# Antibody Fv variants against a Pseudomonadota antidote protein

The target is the addiction module antidote protein from Pseudomonadota.

Target sequence: MTVTTREFDAARYLKNEKMMAMYLETVLEEGTTAEFIQALNTVARAKGMSELAEKTGIGRESLYKTLSSEKPRFDTILKIISALGLSLSINAKDAVA

Starting Fv, numbered sequentially along each chain: VH: QVQLQESGPGLVKPSETLSLTCTVSGFLSDRHYYHWVRQAPGKGLEWLGVINTSGNSNYNTPFTSRLTISVDTSKNQFSLKLSSVTAADTAVYYCARGGRRYISHWGQGTLVTVSS VL: EIVLTQSPDFQSVTPKEKVTITCRASQSVSFYLHWYQQKPDQSPKLLIPHALVLASGIPSRFSGSGSGTDFTLTINSLEAEDAATYYCQQKQSRPWTFGQGTKLEIK

Predicted complex (target, then binder):
Amino acid sequence: MTVTTREFDAARYLKNEKMMAMYLETVLEEGTTAEFIQALNTVARAKGMSELAEKTGIGRESLYKTLSSEKPRFDTILKIISALGLSLSINAKDAVA
Amino acid sequence: QVQLQESGPGLVKPSETLSLTCTVSGFLSDRHYYHWVRQAPGKGLEWLGVINTSGNSNYNTPFTSRLTISVDTSKNQFSLKLSSVTAADTAVYYCARGGRRYISHWGQGTLVTVSS
Amino acid sequence: EIVLTQSPDFQSVTPKEKVTITCRASQSVSFYLHWYQQKPDQSPKLLIPHALVLASGIPSRFSGSGSGTDFTLTINSLEAEDAATYYCQQKQSRPWTFGQGTKLEIK
């Protein structure tokens, strides 16, 4: 069985919510919006779109569309993050890191 | 991908001020932090300091009296001035960009030699 | 300040071998330990942010592990191009600090 680099990377980060959070946070810090959405798509597909659809109350086709969109609805993104067992937080910018 | 490029004199006399500029492609991002890091020949990486686009800075403790980092958002540049240099300040100087926790992008580095 | 101590300082390695490099922090840095690769005469390159996340474009033979104070960088089948100096770095707290470096040379 051949494992692609993208599939292998996703499986690596699905062991628990902390690892998923570190992966997504890393992409968010240095990536574009599109790269973050693709990372979220990768995690969501590996977790299971049917399970995610049940947890979010969003149809599977709508989830696929959102996660392939260049301009997804933010409220949908928040629901997906929550269904993955994650949350977003907002911090004031540090004066200096 | 963001690109960073150091510029400035490669030779500085002892007791004078070392002055470097980093030019950043595109714009200086208020989501990111801008660093100077140096590496003496054959030695490891030494963090000098960091600045944000609002001009707030923090310096490594040994350099607090000699180092000034500044930013010019209209020119997409940030700069380093290190006063009263000695031979111990001879190093490759890197400018860099990062987030809150790590550096993601490095300039190519510029060698500055302190010599009479 | 948080001191990062790498081990070993130097290692001569043969291609296709598994290589392990360690970084120990003087106090906990949680997952905020990051690895960089610096090939000869080049600038450093981000390798593994957040202890375990492969940066974009980094081959899967590289992996990172650990949290808290003890961290490991692993190369699972060394290639000749991996001859470089490797640095760990932390920003759990100021100042930003680097380990002293681990140099890998090809036998």

All structures and outcomes described here are computed predictions, unverified by measurement.

## Round 1: heavy Asn56Leu and light Pro49His

This round puts leucine in place of heavy Asn56, a CDR-H2 residue touching target Ala95, and histidine in place of light Pro49, a framework residue touching target Thr26. The predicted consequence is greatly weakened binding, so the starting design remains the baseline. The variant cannot be placed reliably on the target, and neither replacement can be blamed individually.

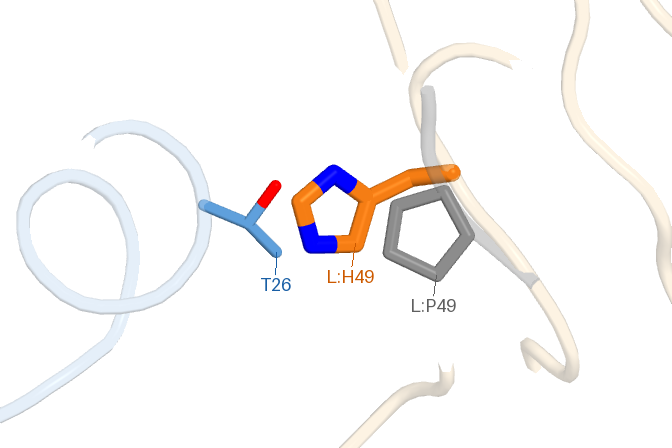
Light Pro49His near target Thr26, overlaid on the earlier pose, with the old side chain gray, the new one orange and the target blue. Here and below, any dashes link polar atoms that lie close in one sampled model; the discussion ignores those that don't recur across predictions.

## Round 2: heavy Gly98Tyr

Tyrosine goes in place of heavy Gly98, a CDR-H3 residue without persistent target contact. With this replacement, modelled binding comes out weaker than for the baseline, which is kept. No dependable pose emerges, so contacts cannot explain the result.

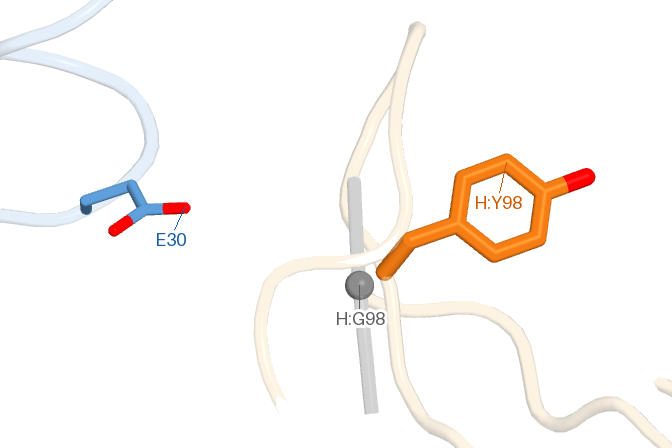
Heavy Gly98Tyr with target Glu30.

## Round 3: heavy Asn56Phe

Phenylalanine goes in place of heavy Asn56, which rests against target Ala95. Adding it should make binding tighter, and the variant becomes the baseline. The ring lies against target Asp94 and Ala97. Broader coverage of the target's C-terminal end probably outweighs a lost hydrogen bond between the light Leu52 backbone and target Tyr13.

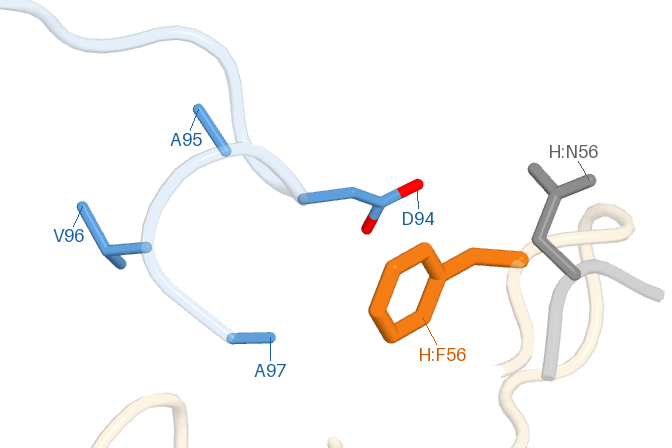
Heavy Asn56Phe with target Asp94 through Ala97.

## Round 4: heavy His32Leu

In CDR-H1, leucine goes in place of heavy His32, which grazes target Glu29 and Glu30. The predicted consequence is weakened binding, and the baseline stands. Leucine presses against both glutamates and the pose shifts, with light Pro49 and His50 losing their packing against target Thr26. A purely nonpolar side chain may suit this acidic spot poorly.

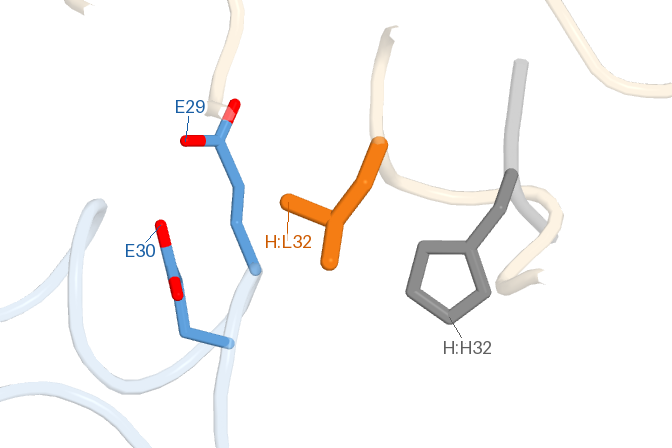
Heavy His32Leu with target Glu29 and Glu30.

## Round 5: heavy Gly99Phe

In CDR-H3, phenylalanine goes in place of heavy Gly99, whose backbone hydrogen-bonds to target Glu30. With phenylalanine, computed binding comes out about equal to the baseline, so glycine stays. The ring covers target Glu29 and Glu30, perhaps just compensating for the lost backbone bond.

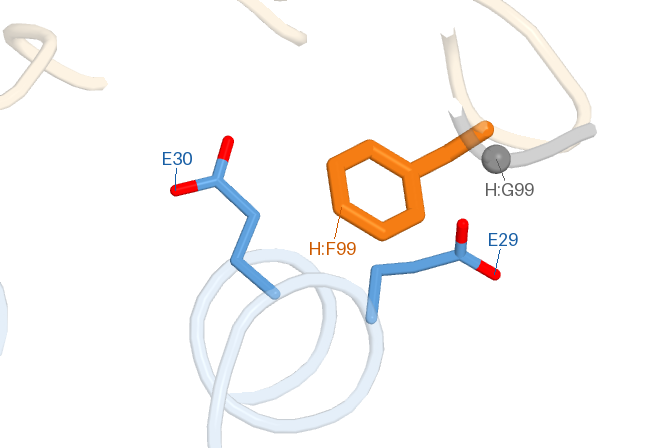
Heavy Gly99Phe with target Glu29 and Glu30.

## Round 6: light Val53Met

In CDR-L2, methionine goes in place of light Val53, which nestles among target Tyr13, Met22, Tyr23 and Thr26. Adding it should make binding much weaker, and the baseline is unchanged. Methionine retains only target Met22 and Tyr23, and light Trp96 loses its hydrogen bond to target Ala97. Compact, branched valine probably fits this helical surface better than a long, flexible chain.

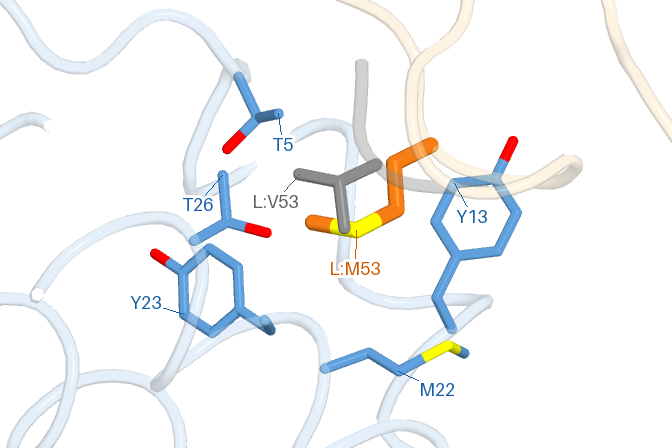
Light Val53Met with target Tyr13, Met22, Tyr23 and Thr26.

## Round 7: light Leu52Lys and Lys91Tyr

Lysine goes in place of light Leu52 (CDR-L2), which touches target Met19. Tyrosine goes in place of light Lys91 (CDR-L3), which hydrogen-bonds to the target Val96 backbone and touches Ala97. The predicted consequence is greatly weakened binding, and neither is kept.

The pose shifts: the new lysine still meets target Met19, while tyrosine contacts target Met22 instead of the C-terminal end. A charge beside methionine and the lost backbone bond are both plausible costs, but the round does not separate them.

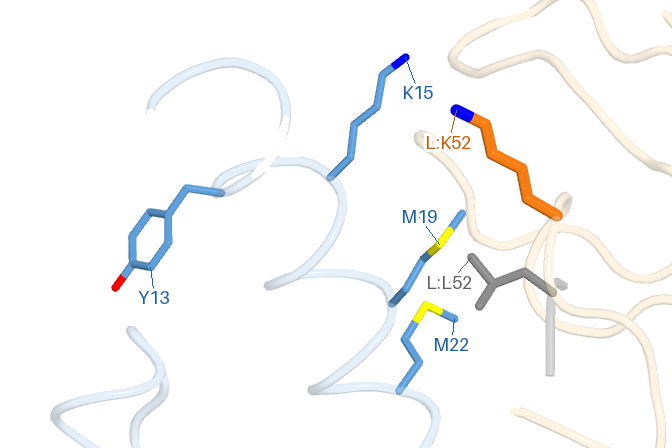
Light Leu52Lys with target Tyr13, Lys15, Met19 and Met22.

## Round 8: light Leu52Phe

Phenylalanine goes in place of light Leu52, the neighbor of target Met19. With this replacement, predicted binding comes out about equal to the baseline, which is retained. The ring reaches target Tyr13, Met19 and Met22, but light Val53 loses its contact with Met22. The hydrophobic patch seems to accept a larger residue by redistributing its packing.

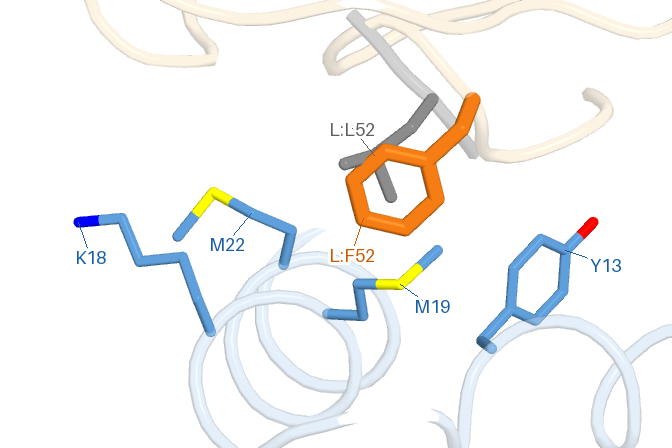
Light Leu52Phe with target Tyr13, Lys18, Met19 and Met22.

## Round 9: heavy Arg31Val and Tyr33Lys

In CDR-H1, valine goes in place of heavy Arg31, which hydrogen-bonds to the target backbone at Leu28 and Gly31. Lysine goes in place of heavy Tyr33, which hydrogen-bonds to target Asp94 and the Lys93 backbone and touches Ala97. Adding both should make binding much weaker, so the baseline stands. No reliable pose is obtained. Removing two hydrogen-bonding side chains is a likely cause, though their separate contributions are unknown.

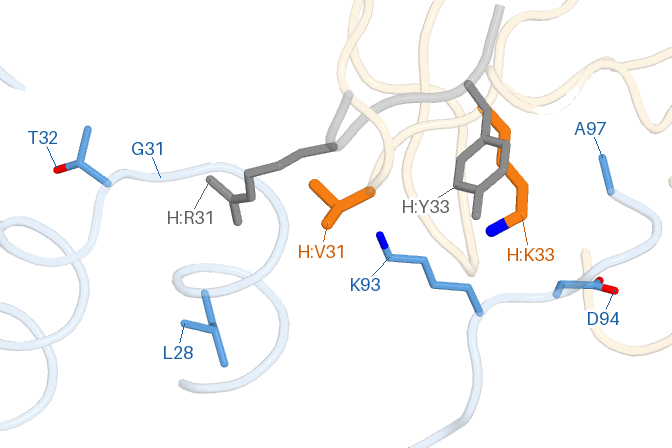
Heavy Arg31Val and Tyr33Lys with target Leu28, Gly31, Lys93, Asp94 and Ala97.

## Round 10: heavy Arg101Leu

In CDR-H3, leucine goes in place of heavy Arg101, which lies against target Val96. The expected consequence is weakened binding, and arginine stays. Leucine contacts target Glu25 and Glu29, with a backbone hydrogen bond to the latter, while light His50 loses both its hydrogen bond and its packing with target Thr26. That loss, or the removal of positive charge near the glutamates, may be responsible.

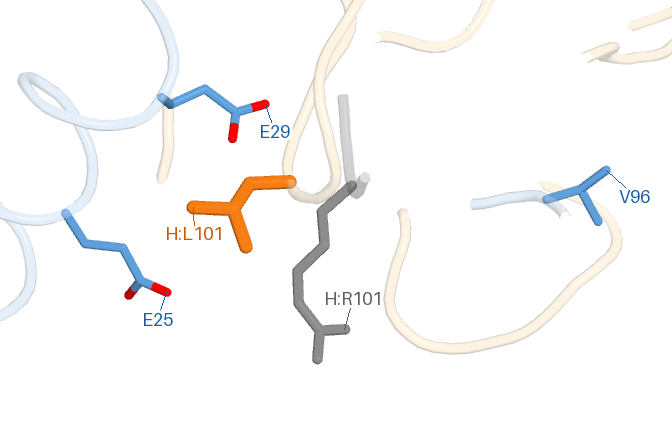
Heavy Arg101Leu with target Glu25, Glu29 and Val96.

## Round 11: heavy Gly99Tyr and Arg100Thr

Tyrosine goes in place of heavy Gly99, whose backbone bonds to target Glu30, and threonine in place of heavy Arg100. The arginine forms salt bridges with target Glu25 and Glu29, bonds through its backbone to Glu29 and touches Val96. With both replacements, modelled binding comes out stronger than for the baseline, and the pair is carried forward.

Tyrosine lies across target Glu29 and Glu30. Threonine hydrogen-bonds to target Glu29 through both backbone and side chain, touches Lys93 and makes a backbone-to-backbone bond with Ala97. Bridging these two target regions may outweigh the lost salt bridges and reduced packing at target Thr26. Neither replacement is tested alone, so the credit belongs to the pair.

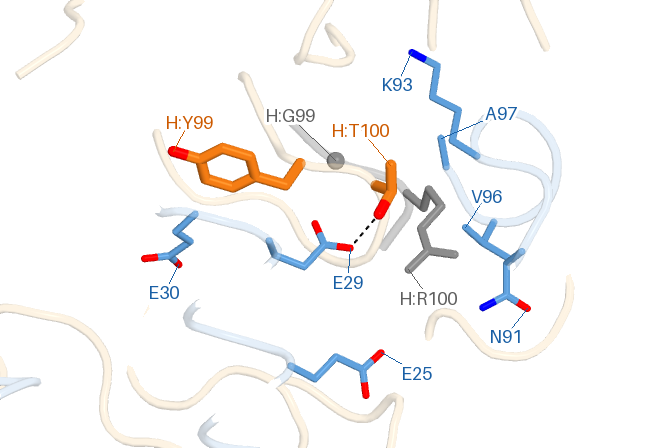
Heavy Gly99Tyr and Arg100Thr with target Glu25, Glu29, Glu30, Lys93, Val96 and Ala97.

## Round 12: light Val53Met and Trp96Phe

Methionine goes in place of light Val53, now touching target Tyr13, Met22 and Thr26. Phenylalanine goes in place of light Trp96 (CDR-L3), which covers target Val96 and Ala97 and hydrogen-bonds to the latter's backbone. Adding the pair should make binding weaker, and both are dropped.

Methionine trades target Thr26 for Tyr23, missing Thr26 as in round 6. Phenylalanine touches only target Ala97 and lacks the indole NH needed for the bond. Either loss could contribute.

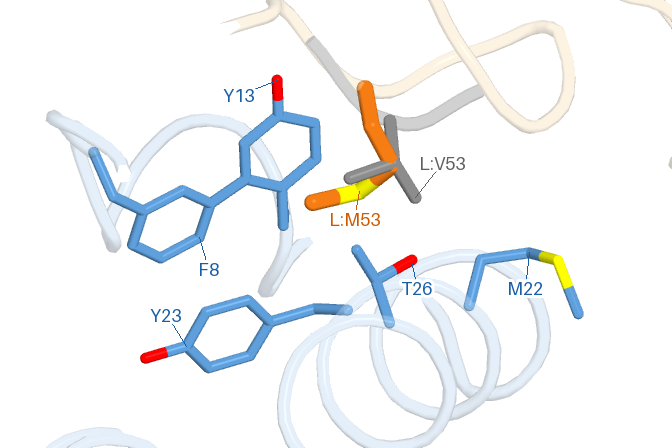
Light Val53Met with target Tyr13, Met22, Tyr23 and Thr26.

## Round 13: heavy Asn52Leu

In CDR-H2, leucine goes in place of heavy Asn52, which hydrogen-bonds to target Asp94. The predicted consequence is strengthened binding, giving a new baseline. Leucine leans on target Lys93, and heavy Val50 and Phe56 gain contact with target Ala97. Nonpolar packing here appears to be worth more than the bonds to target Asp94 lost by both this position and heavy Tyr33.

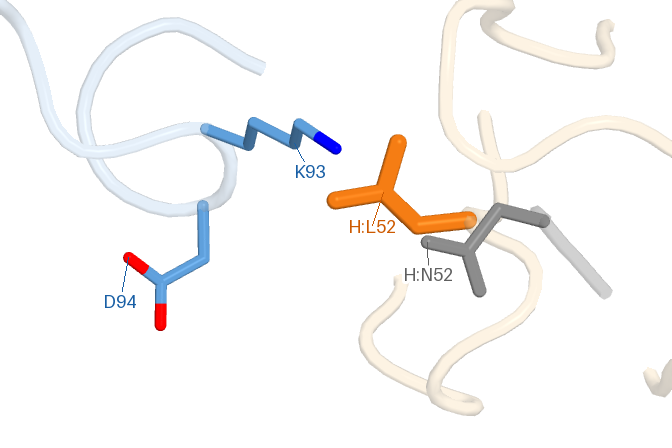
Heavy Asn52Leu with target Lys93 and Asp94.

## Round 14: heavy Leu52Asp

Aspartate goes in place of heavy Leu52, which touches target Lys93. With aspartate, computed binding comes out weaker than for the baseline, so leucine stays. The carboxylate sits close to target Asp94, and heavy Phe56 loses contact with target Ala97. Charge repulsion probably compounds the lost packing.

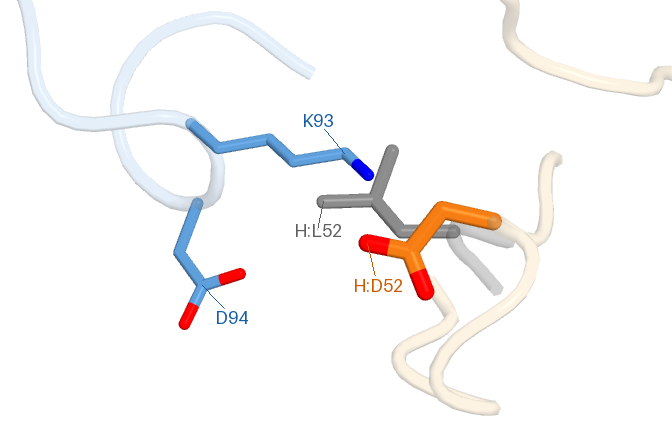
Heavy Leu52Asp with target Lys93 and Asp94.

## Round 15: heavy Val50Phe and light Pro49Thr

Phenylalanine goes in place of heavy Val50 (CDR-H2), which contacts target Ala97, and threonine in place of light Pro49, which brushes target Thr26 and Glu30. Adding both should make binding much weaker, and the baseline is kept.

Threonine hydrogen-bonds to target Thr26, but light His50 stops packing there. The new phenylalanine finds no lasting target contact, and heavy Phe56 loses target Ala97. Crowding by the ring or a backbone change on removing proline could each be involved.

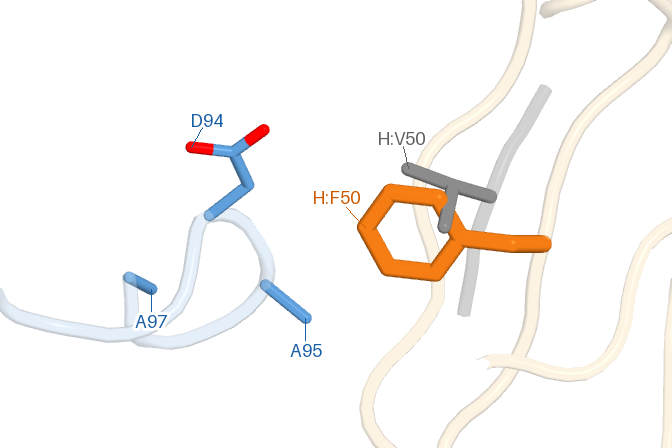
Heavy Val50Phe with target Asp94, Ala95 and Ala97.

## Heavy Asn52Leu, Asn56Phe, Gly99Tyr and Arg100Thr combined

The best design overall is that of round 13, which carries these four replacements and is predicted to bind far more strongly than the starting Fv.

Final sequence: VH: QVQLQESGPGLVKPSETLSLTCTVSGFLSDRHYYHWVRQAPGKGLEWLGVILTSGFSNYNTPFTSRLTISVDTSKNQFSLKLSSVTAADTAVYYCARGYTRYISHWGQGTLVTVSS VL: EIVLTQSPDFQSVTPKEKVTITCRASQSVSFYLHWYQQKPDQSPKLLIPHALVLASGIPSRFSGSGSGTDFTLTINSLEAEDAATYYCQQKQSRPWTFGQGTKLEIK

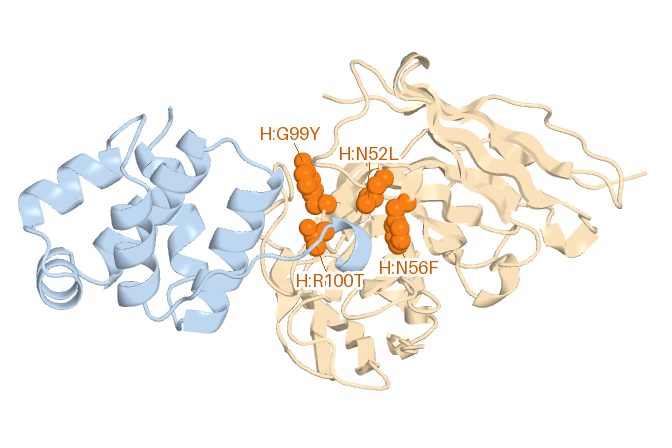
The final complex, with the target pale blue, the binder pale orange and side chains that differ from the start as orange spheres.

At the target's C-terminal end, Lys93 to Ala97, the predictions favor nonpolar packing from leucine at heavy 52 and an aromatic ring at heavy 56. They also support retaining heavy Tyr33 and Val50 and the backbone-binding light Lys91 and Trp96, although these are varied only in pairs.

At target Glu29 and Glu30, the favored combination is aromatic heavy Tyr99 with small, hydrogen-bonding Thr100, while heavy Arg31, His32, Gly98 and Arg101 stay in place. Across target Tyr13, Met19, Met22 and Thr26, the predictions favor leucine or phenylalanine at light 52, compact valine at light 53 and hydrogen-bonding histidine at light 50.

They disfavor negative charge at heavy 52, a bulky ring at heavy 98, leucine at heavy 32 or 101, and methionine at light 53. Both pairs that replace light Pro49 also fare poorly in the predictions, which argues for caution at that framework position.